# Fitting an antibody to an ENTH domain

An arginine sits at the end of a helix in an ENTH domain-containing protein from Rotaria, its long, positively charged side chain sharing a patch of surface with two tryptophans. That patch was the target for an antibody Fv.

Target sequence: MSVNKNRSSTVYLNQLITNIPLRQKIADQNDRDKFEWNQWQSATKAINNVEVSPKEKHVRNLILGTFRLEGSRLFWSMMIRINIESHPVIGWKFCYIIHRLLRDGHKNVGLN

Starting antibody: VH: QVQLTESGPGLVAPSQSLSITCTVSGFSLDDFDVHWVRQPPGKGLEWLVVIQLLGGTDYNSALKSRLSISKDNSKSQVFLKMNSLQTDDTAMYYCARLFPTPYWGQGTTLTVSS VL: DIELTQSPATLSVTPGDSVSLSCRASQSVKQSLHWYQQKSHESPRLLIKYATSLMSGIPSRFSGSGSGTDFTLSINSVETEDFGMYFCQQDSKRAYTFGGGTKLEIK

This is the structural model for those sequences.
């Protein structure tokens, strides 16, 4: 039995319109993967050892991520991969970003 | 296209040291962690070490005294060293990028035998 | 390091059977528990991430459940291509450990 692989994401999505339970499950997975990739890109560009302040677009994106998840669990998952203890500039940017998440992010960020 | 390729010595005598190189393409070592994982014949996966995008490292605590990892971003290479090899270090050694989407190398076999 | 204990070590089943594989963590990993499949002579393949999220291209007969310390991978109606090794892996805390594995084999 061969696996029926869609040729493009547009074709695949069109096929899903007629199968709403499957379409919702697959769309949820793809959307989560895209969201995590997008958050990772912003985290690594905002928190690095380059001696310039984090770009606001990345900070804003991380803030918006806390509303999507209603909390900061993904942010903390990403931080264990960045080793924020390794360099003072990285530490400063991490502290700045946490301050911004507490100030401007979802109310649940402060709960843990 | 993301690709990781291991290269190593194949056969090493006991008490000597292992050096294995992982060459990556399709991504920058500045942007992603790279892990080493081994698998003895017929057995499970054992995580060894990670080198993080900014150079930090974490090691399997049971093997930490014998392991070291480094990388050269300009060559797109990650280097694993393991000292004081024993026959039970015989395994397939993989390098992998595990986050956000996992990519594994094909592995390189190390046999420790006299 | 967080220890992951998988049970049983081996499951012998007939195609069409439904099975559950267990992974227990020595301390909470919350939902940062992932399931891999490995067939003979192949690199591991990610099936499920974050305990319950099925990866793209993985058949819907696979599902995951659990949180904290107790996790289950379920296969509804095992097919012949499903035989192989299954590993859980955590990345809640650095020292990104794997479980010892469960071998799914034909009875």
């Amino acid at each position: 039995m061969s696996v029926n692989k869609n040729r493009s994401s547009t074709v695949y999505l069109n096929q899903l319109i007629t199968n709403i339970p499957l379409r919702q499950k697959i769309a949820d997975q793809n959307d989560r993967d895209k969201f995590e990739w997008n958050q990772w890109q912003s985290a690594t560009k905002a928190i690095n050892n380059v001696e310039v302040s984090p770009k606001e677009k990345h900070v804003r994106n991380l803030i918006l991520g806390t509303f999507r998840l209603e909390g900061s669990r993904l942010f903390w998952s990403m931080m264990i991969r960045i080793n924020i203890e390794s360099h003072p500039v990285i530490g400063w940017k991490f502290c700045y970003i946490i301050h911004r998440l507490l100030r401007d992010g979802h109310k649940n960020v402060g709960l843990n | 296209q993301v690709q990781l390729t291991e290269s190593g010595p194949g056969l090493v005598a006991p008490s000597q040291s292992l050096s294995i190189t992982c060459t990556v393409s399709g991504f920058s070592l500045d942007d992603f962690d790279v892990h080493w994982v081994r698998q003895p014949p017929g057995k499970g996966l054992e995580w060894l070490v990670v080198i993080q995008l900014l150079g930090g490292t974490d090691y399997n605590s049971a093997l930490k005294s014998r392991l070291s990892i480094s990388k050269d971003n300009s060559k797109s290479q990650v280097f694993l060293k393991m000292n004081s090899l024993q026959t039970d270090d015989t395994a397939m050694y993989y390098c992998a990028r595990l986050f956000p989407t996992p990519y594994w190398g094909q592995g390189t076999t190390l046999t420790v035998s006299s | 390091d967080i220890e992951l204990t998988q049970s049983p070590a081996t499951l012998s089943v007939t195609p069409g059977d439904s099975v559950s594989l267990s992974c227990r963590a020595s301390q909470s990993v919350k939902q940062s528990l992932h399931w891999y499949q490995q067939k003979s002579h192949e690199s591991p393949r990610l099936l499920i991430k974050y305990a319950t999220s099925l990866m793209s291209g993985i058949p819907s007969r696979f599902s995951g459940s659990g949180s904290g310390t107790d996790f289950t991978l379920s296969i509804n109606s095992v097919e012949t291509e499903d035989f192989g090794m299954y590993f859980c892996q955590q990345d809640s805390k650095r020292a990104y450990t794997f479980g010892g594995g469960t071998k799914l084999e034909i009875k």

All structures and binding outcomes here were predicted, and none was checked by experiment. A script made each variant from the baseline, the best design so far. Numbering runs sequentially along each chain.

## The heavy-chain loops around target Trp40 and Arg81

The first variant was heavy-chain Phe99Met + light-chain Leu54Asp. The phenylalanine had rested against target Trp40 and Arg81, while the leucine grazed target Gln29. The pair was predicted to bind far less tightly than the baseline. No reliable pose emerged; losing the aromatic ring may have mattered, but either swap could have been responsible.

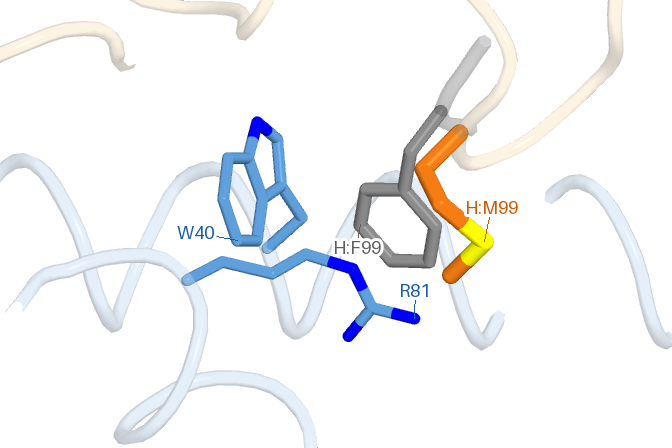
Heavy-chain Phe99Met, with the old side chain gray, the new one orange, and target Trp40 and Arg81 blue. Each close-up shows one of several predicted models, with close polar atoms joined by dashes; the text goes by what most predictions agree on, which may be fewer bonds.

Heavy-chain Phe99Leu + light-chain Asp91Asn replaced the same ring and an aspartate salt-bridged to target Arg81. With these swaps, predicted affinity fell sharply. The antibody could not be placed with confidence, perhaps because the arginine lost two partners at once.

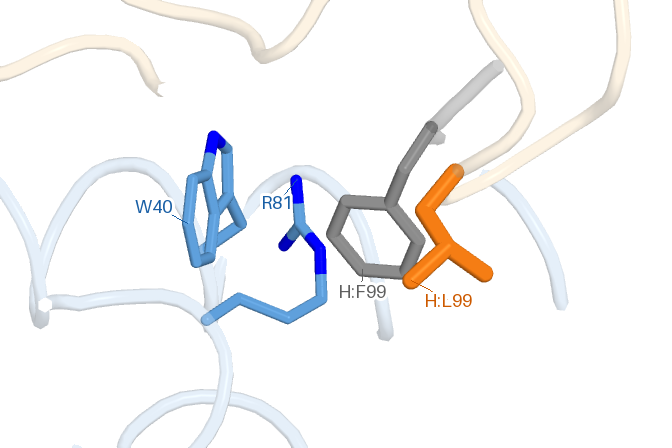
Heavy-chain Phe99Leu beside target Trp40 and Arg81.

Heavy-chain Gln52Glu changed a residue hydrogen-bonded to the backbone of target Ile80. The prediction: far worse binding. There was no dependable pose. Glutamate lacks glutamine's amide hydrogens, so it probably could not donate that bond.

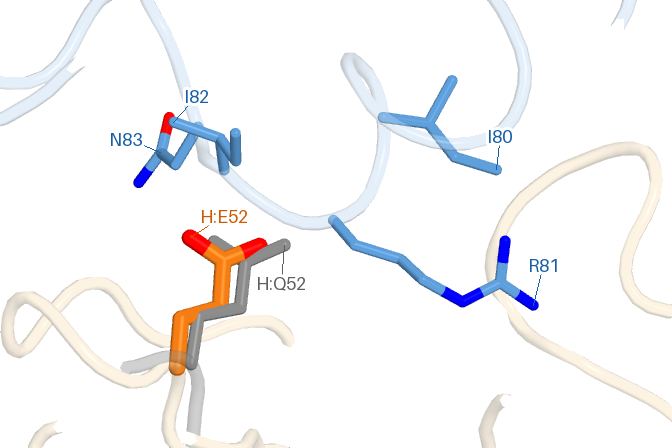
Heavy-chain Gln52Glu, laid onto the earlier pose, near target Ile80, Arg81, Ile82 and Asn83.

Heavy-chain Asp31Asn altered a residue that only brushed target Trp40. This variant was expected to bind more tightly, and it became the baseline. The new residue made a backbone hydrogen bond to that tryptophan, suggesting that removing the charge helped the loop settle.

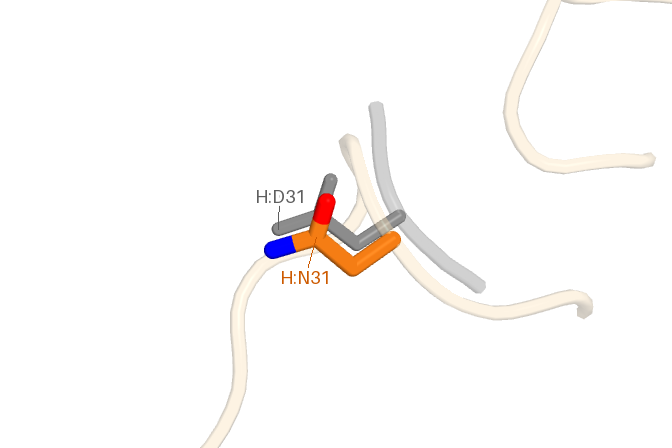
Heavy-chain Asp31Asn, with no target residue close enough to draw.

## The loops facing target Ile80 and its neighbors

Light-chain Ser32Asn + Arg94Pro replaced a serine with no steady contact and an arginine that by now only skimmed target Ile80, Ile82, Asn83 and Glu85. When these went in, computed affinity fell. The asparagine hydrogen-bonded to target Ser77 and the proline made no lasting contact, which did not clearly explain the loss.

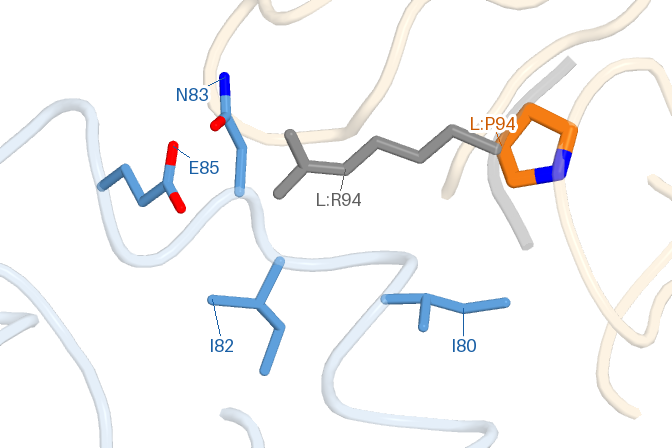
Light-chain Arg94Pro near target Ile80, Ile82, Asn83 and Glu85.

In heavy-chain Asp58His + light-chain Lys93Thr, the aspartate had lacked a steady partner and the lysine had grazed target Ile80. The modelled result: about the same binding, so the baseline stayed. Neither position changed its contacts. Elsewhere, light-chain Tyr96 traded packing on target Ile80 for a hydrogen bond to target Arg81, and light-chain Asp91 stopped packing against that arginine.

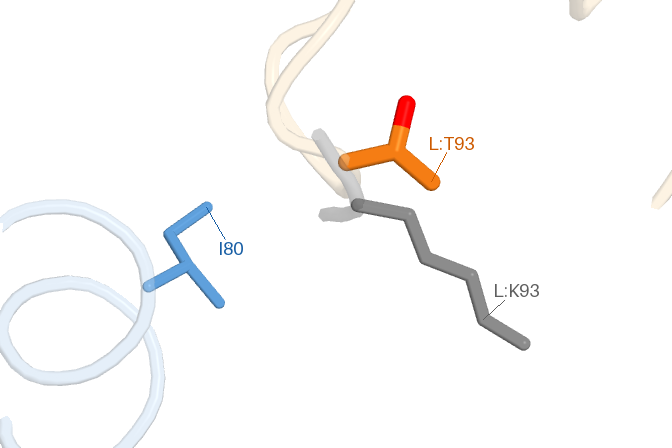
Light-chain Lys93Thr beside target Ile80.

Heavy-chain Asp33Asn + light-chain Arg94Pro changed an aspartate at the edge of target Arg81 and, again, the loosely engaged light-chain arginine. The variant was predicted to bind more tightly, and both swaps were kept. The asparagine hydrogen-bonded to the backbone of target Arg81, while the proline had no steady contact. Heavy-chain Leu53 and Leu54 also reached target Ile82, and light-chain Tyr50 hydrogen-bonded to target Glu36, although some packing elsewhere was lost. The new bonds plausibly helped, but neither swap was tested alone.

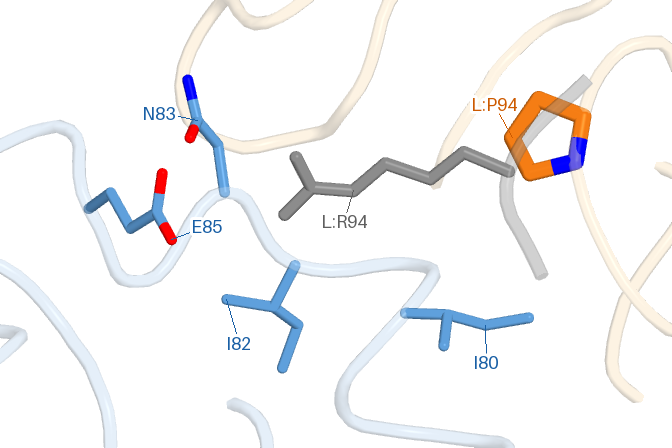
Light-chain Arg94Pro alongside target Ile80, Ile82, Asn83 and Glu85.

## The flanks at target Ile82 and Glu36

Next came heavy-chain Gln52Phe + Leu54Ile + light-chain Tyr50Ile. The glutamine had lain against target Arg81 and bonded to the backbone of target Asn83, the leucine had touched target Ile82 and Ile90, and the tyrosine had held target Glu36. With all three replaced, predicted affinity dropped. Both new heavy-chain residues still packed against the target, but the light-chain isoleucine did not. Losing two hydrogen bonds was a likely cost.

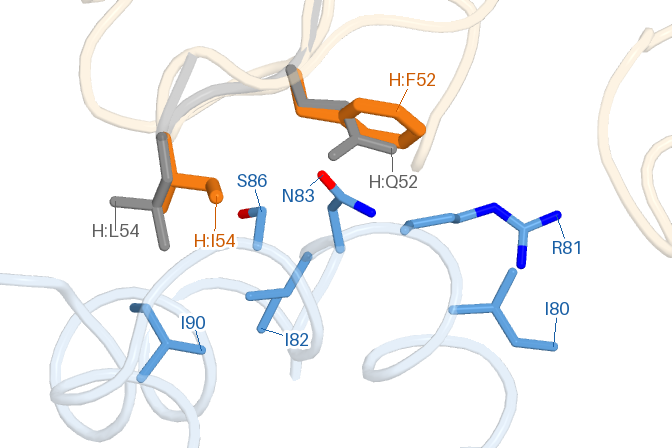
Heavy-chain Leu54Ile + Gln52Phe near target Arg81, Ile82, Asn83 and Ile90, with the old binder laid onto the new pose.

Heavy-chain Leu53Ala + light-chain Tyr50Asn + Ser56Phe removed a leucine nestled against target Trp40, Thr44 and Ile82, the tyrosine on target Glu36, and a serine grazing target Asn30. The computed verdict: far worse binding. The phenylalanine found target Ile26, but the alanine and asparagine made no steady contact, probably because they were too short.

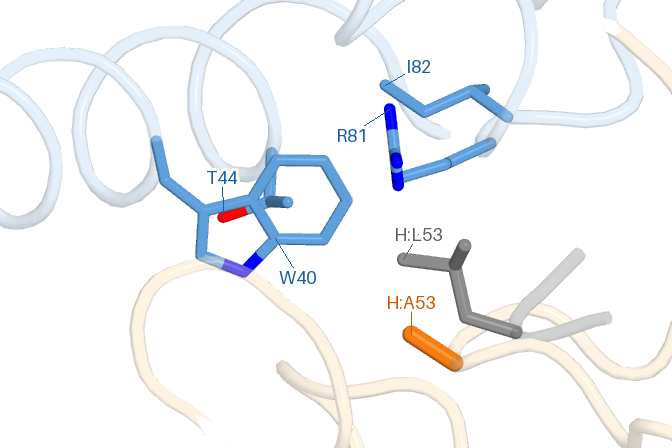
Heavy-chain Leu53Ala among target Trp40, Thr44, Arg81 and Ile82.

## The rim and heavy-chain CDR3

Light-chain Lys30Gly removed a side chain with no regular target contact. The variant was expected to bind about as well as the baseline and was not kept. The glycine stayed clear of the target too.

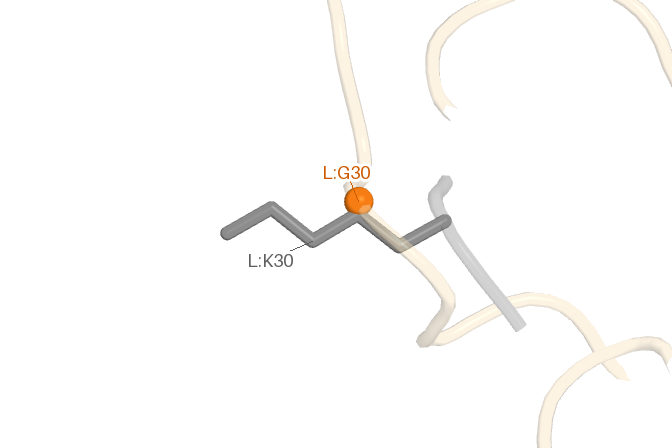
Light-chain Lys30Gly, with no target residue near enough to show.

Heavy-chain Asp58His + Thr101Gly + light-chain Lys93Thr changed three residues, of which only the lysine had even brushed the target, at Ile80. With this trio, predicted affinity rose, making a new baseline. The glycine grazed target Asp33, heavy-chain Phe99 reached target Leu74, and light-chain Pro94 met target Ile80. Heavy-chain Gln52 moved its hydrogen bond from the backbone of target Asn83 to that of Arg81. The other two swaps had been neutral on an earlier baseline, so glycine's flexibility may have let the loop adjust.

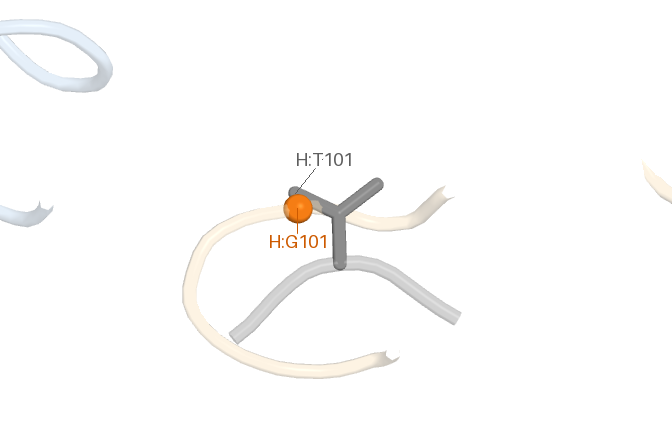
Heavy-chain Thr101Gly, with no target residue within drawing range.

Heavy-chain Pro102Asn + light-chain Gln31Ser replaced a proline without steady contact and a glutamine just reaching target Arg73. The prediction: little change in binding, so the baseline stood. Neither new residue engaged the target.

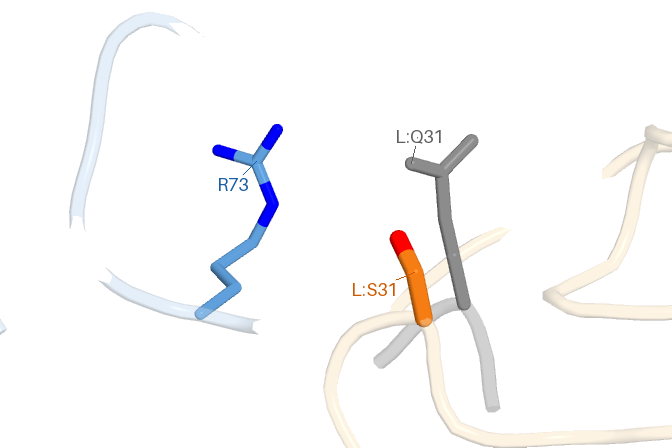
Light-chain Gln31Ser near target Arg73.

Heavy-chain Pro100Glu replaced a ring tucked against target Trp37 and Trp40. This variant was modelled to bind far less tightly. The antibody adopted a different pose, with the glutamate against target Ile80. A charged, flexible side chain probably suited the tryptophans poorly.

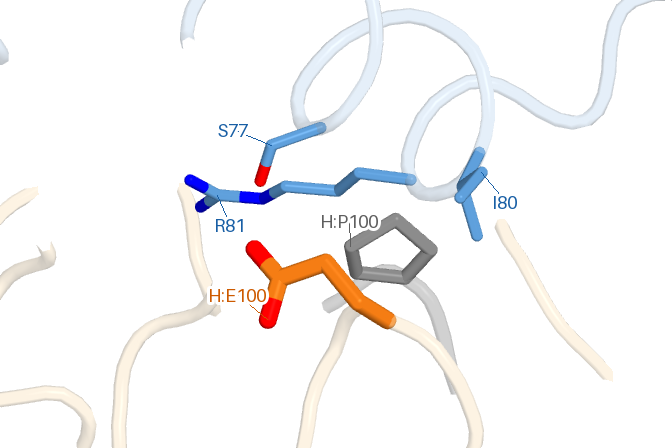
Heavy-chain Pro100Glu near target Ser77, Ile80 and Arg81, with the old binder laid onto the new pose.

Heavy-chain Leu54Lys + Pro100His + light-chain Ser56Glu changed that proline again, along with a leucine on target Ile90 and a serine skimming target Gln29 and Asn30. When these went in, computed affinity plunged. No convincing pose remained, consistent with a need for the proline, though the other swaps could have contributed.

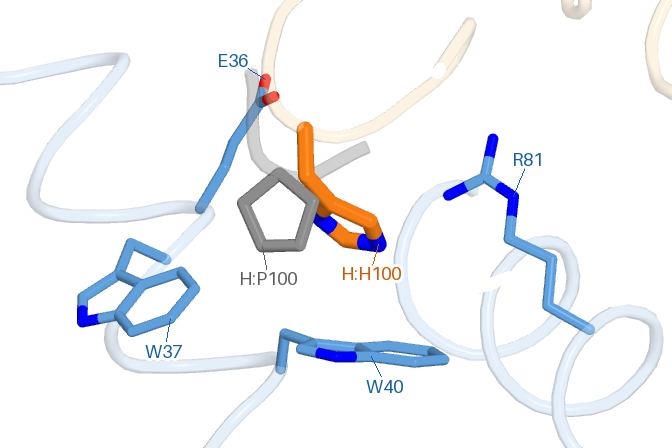
Heavy-chain Pro100His beside target Glu36, Trp37, Trp40 and Arg81.

## The charged contacts and target Ile90

Heavy-chain Leu54Ile + light-chain Tyr96Glu altered the leucine on target Ile90 and a tyrosine lightly touching target Ile80 and Arg81. The modelled result: better binding, and both swaps entered the baseline. The isoleucine preserved the packing, while the glutamate formed a salt bridge with target Arg81. That pairing may have outweighed the loss of heavy-chain Gln52's bond to the arginine's backbone.

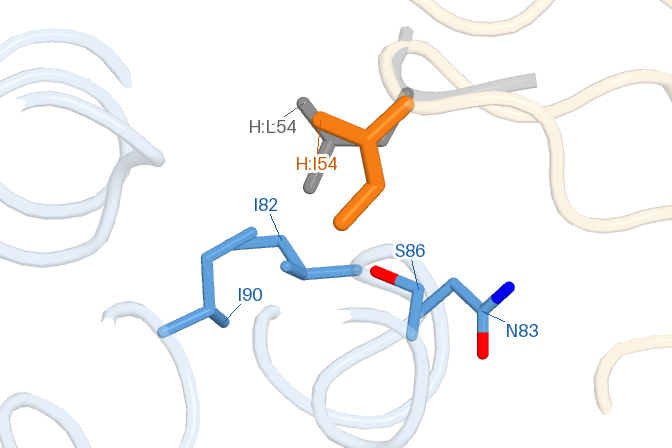
Heavy-chain Leu54Ile near target Ile82, Asn83, Ser86 and Ile90.

Heavy-chain Asn33Lys replaced the asparagine bonded to the backbone of target Arg81. The variant was predicted to bind far less tightly. It gave no trustworthy pose, plausibly because a long, positive side chain crowded and repelled the arginine.

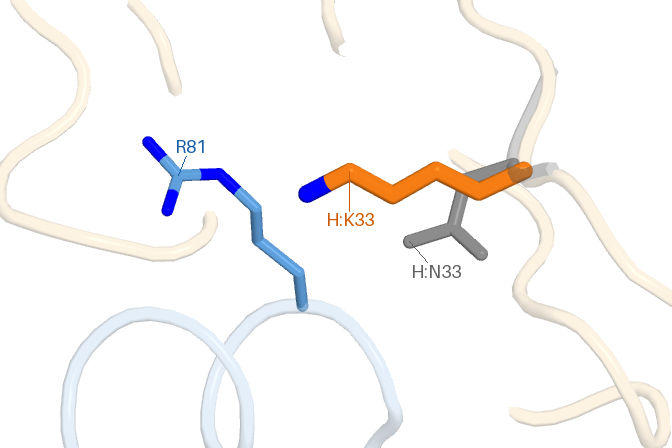
Heavy-chain Asn33Lys beside target Arg81.

Light-chain Lys49Leu changed a framework lysine salt-bridged to target Glu36. With leucine there, predicted affinity held, and the baseline stayed. The pose shifted: the leucine and light-chain Met55 packed against target Arg32, which also formed a salt bridge with light-chain Asp91. Those contacts may have compensated.

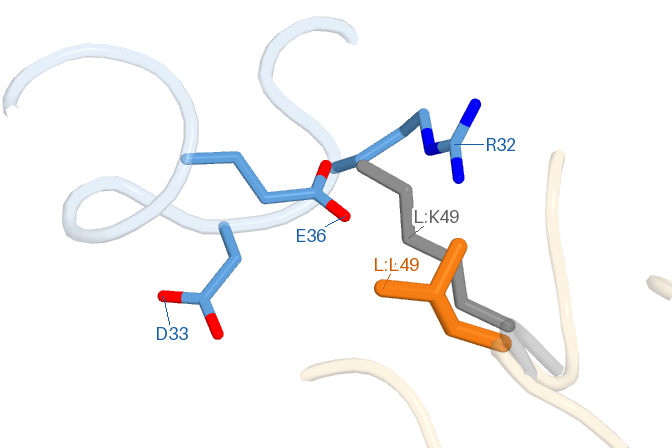
Light-chain Lys49Leu near target Arg32, Asp33 and Glu36, with the old binder laid onto the new pose.

Heavy-chain Ile54Leu + light-chain Ala95Val reverted the residue on target Ile90 and enlarged an alanine with no steady contact. The computed verdict: about the same binding, and neither swap was kept. Leucine still met target Ile90, valine found no partner, and light-chain Asp91 lost its packing against target Arg81. This pointed to light-chain Tyr96Glu as the likelier source of the earlier gain.

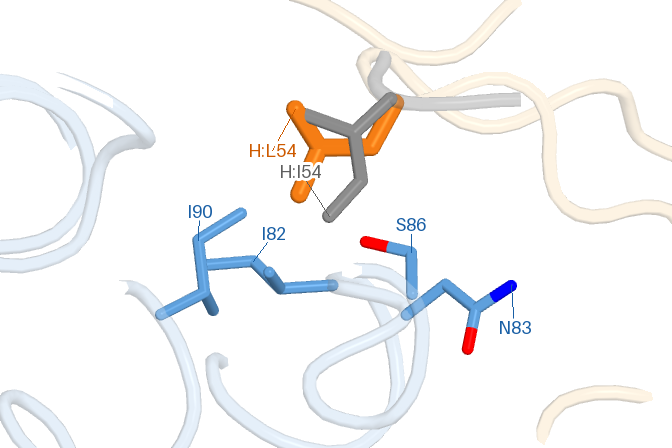
Heavy-chain Ile54Leu near target Ile82, Asn83, Ser86 and Ile90.

## The whole interface

The best design carried heavy-chain Asp31Asn + Asp33Asn + Leu54Ile + Asp58His + Thr101Gly and light-chain Lys93Thr + Arg94Pro + Tyr96Glu. It was predicted to bind far better than the starting antibody, with a confidently modelled interface.

Final antibody: VH: QVQLTESGPGLVAPSQSLSITCTVSGFSLDNFNVHWVRQPPGKGLEWLVVIQLIGGTHYNSALKSRLSISKDNSKSQVFLKMNSLQTDDTAMYYCARLFPGPYWGQGTTLTVSS VL: DIELTQSPATLSVTPGDSVSLSCRASQSVKQSLHWYQQKSHESPRLLIKYATSLMSGIPSRFSGSGSGTDFTLSINSVETEDFGMYFCQQDSTPAETFGGGTKLEIK

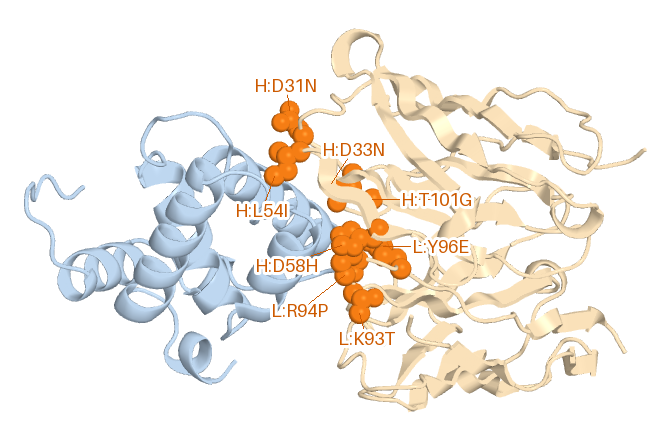
The final complex, with the target pale blue, the binder pale orange, and side chains that differ from the start as orange spheres.

The predictions favored surrounding target Arg81 with acids at light-chain 91 and 96, while neutral amides at heavy-chain 33 and 52 bonded to the target backbone there. Around target Trp37 and Trp40, they favored an aromatic ring at heavy-chain 99, proline at 100, a leucine-sized hydrophobe at 53 and asparagine over aspartate at 31. On the flanks, light-chain Tyr50 suited target Glu36, and either leucine or isoleucine at heavy-chain 54 covered target Ile90. The preferences at heavy-chain 53 and 99 and light-chain 50, 91 and 96 rested on combined swaps.

The clearest things to avoid were glutamate at heavy-chain 52 or 100 and lysine at heavy-chain 33. In these models, added charge worked where it met an opposite charge, while the target's backbone and tryptophans were better served by neutral partners.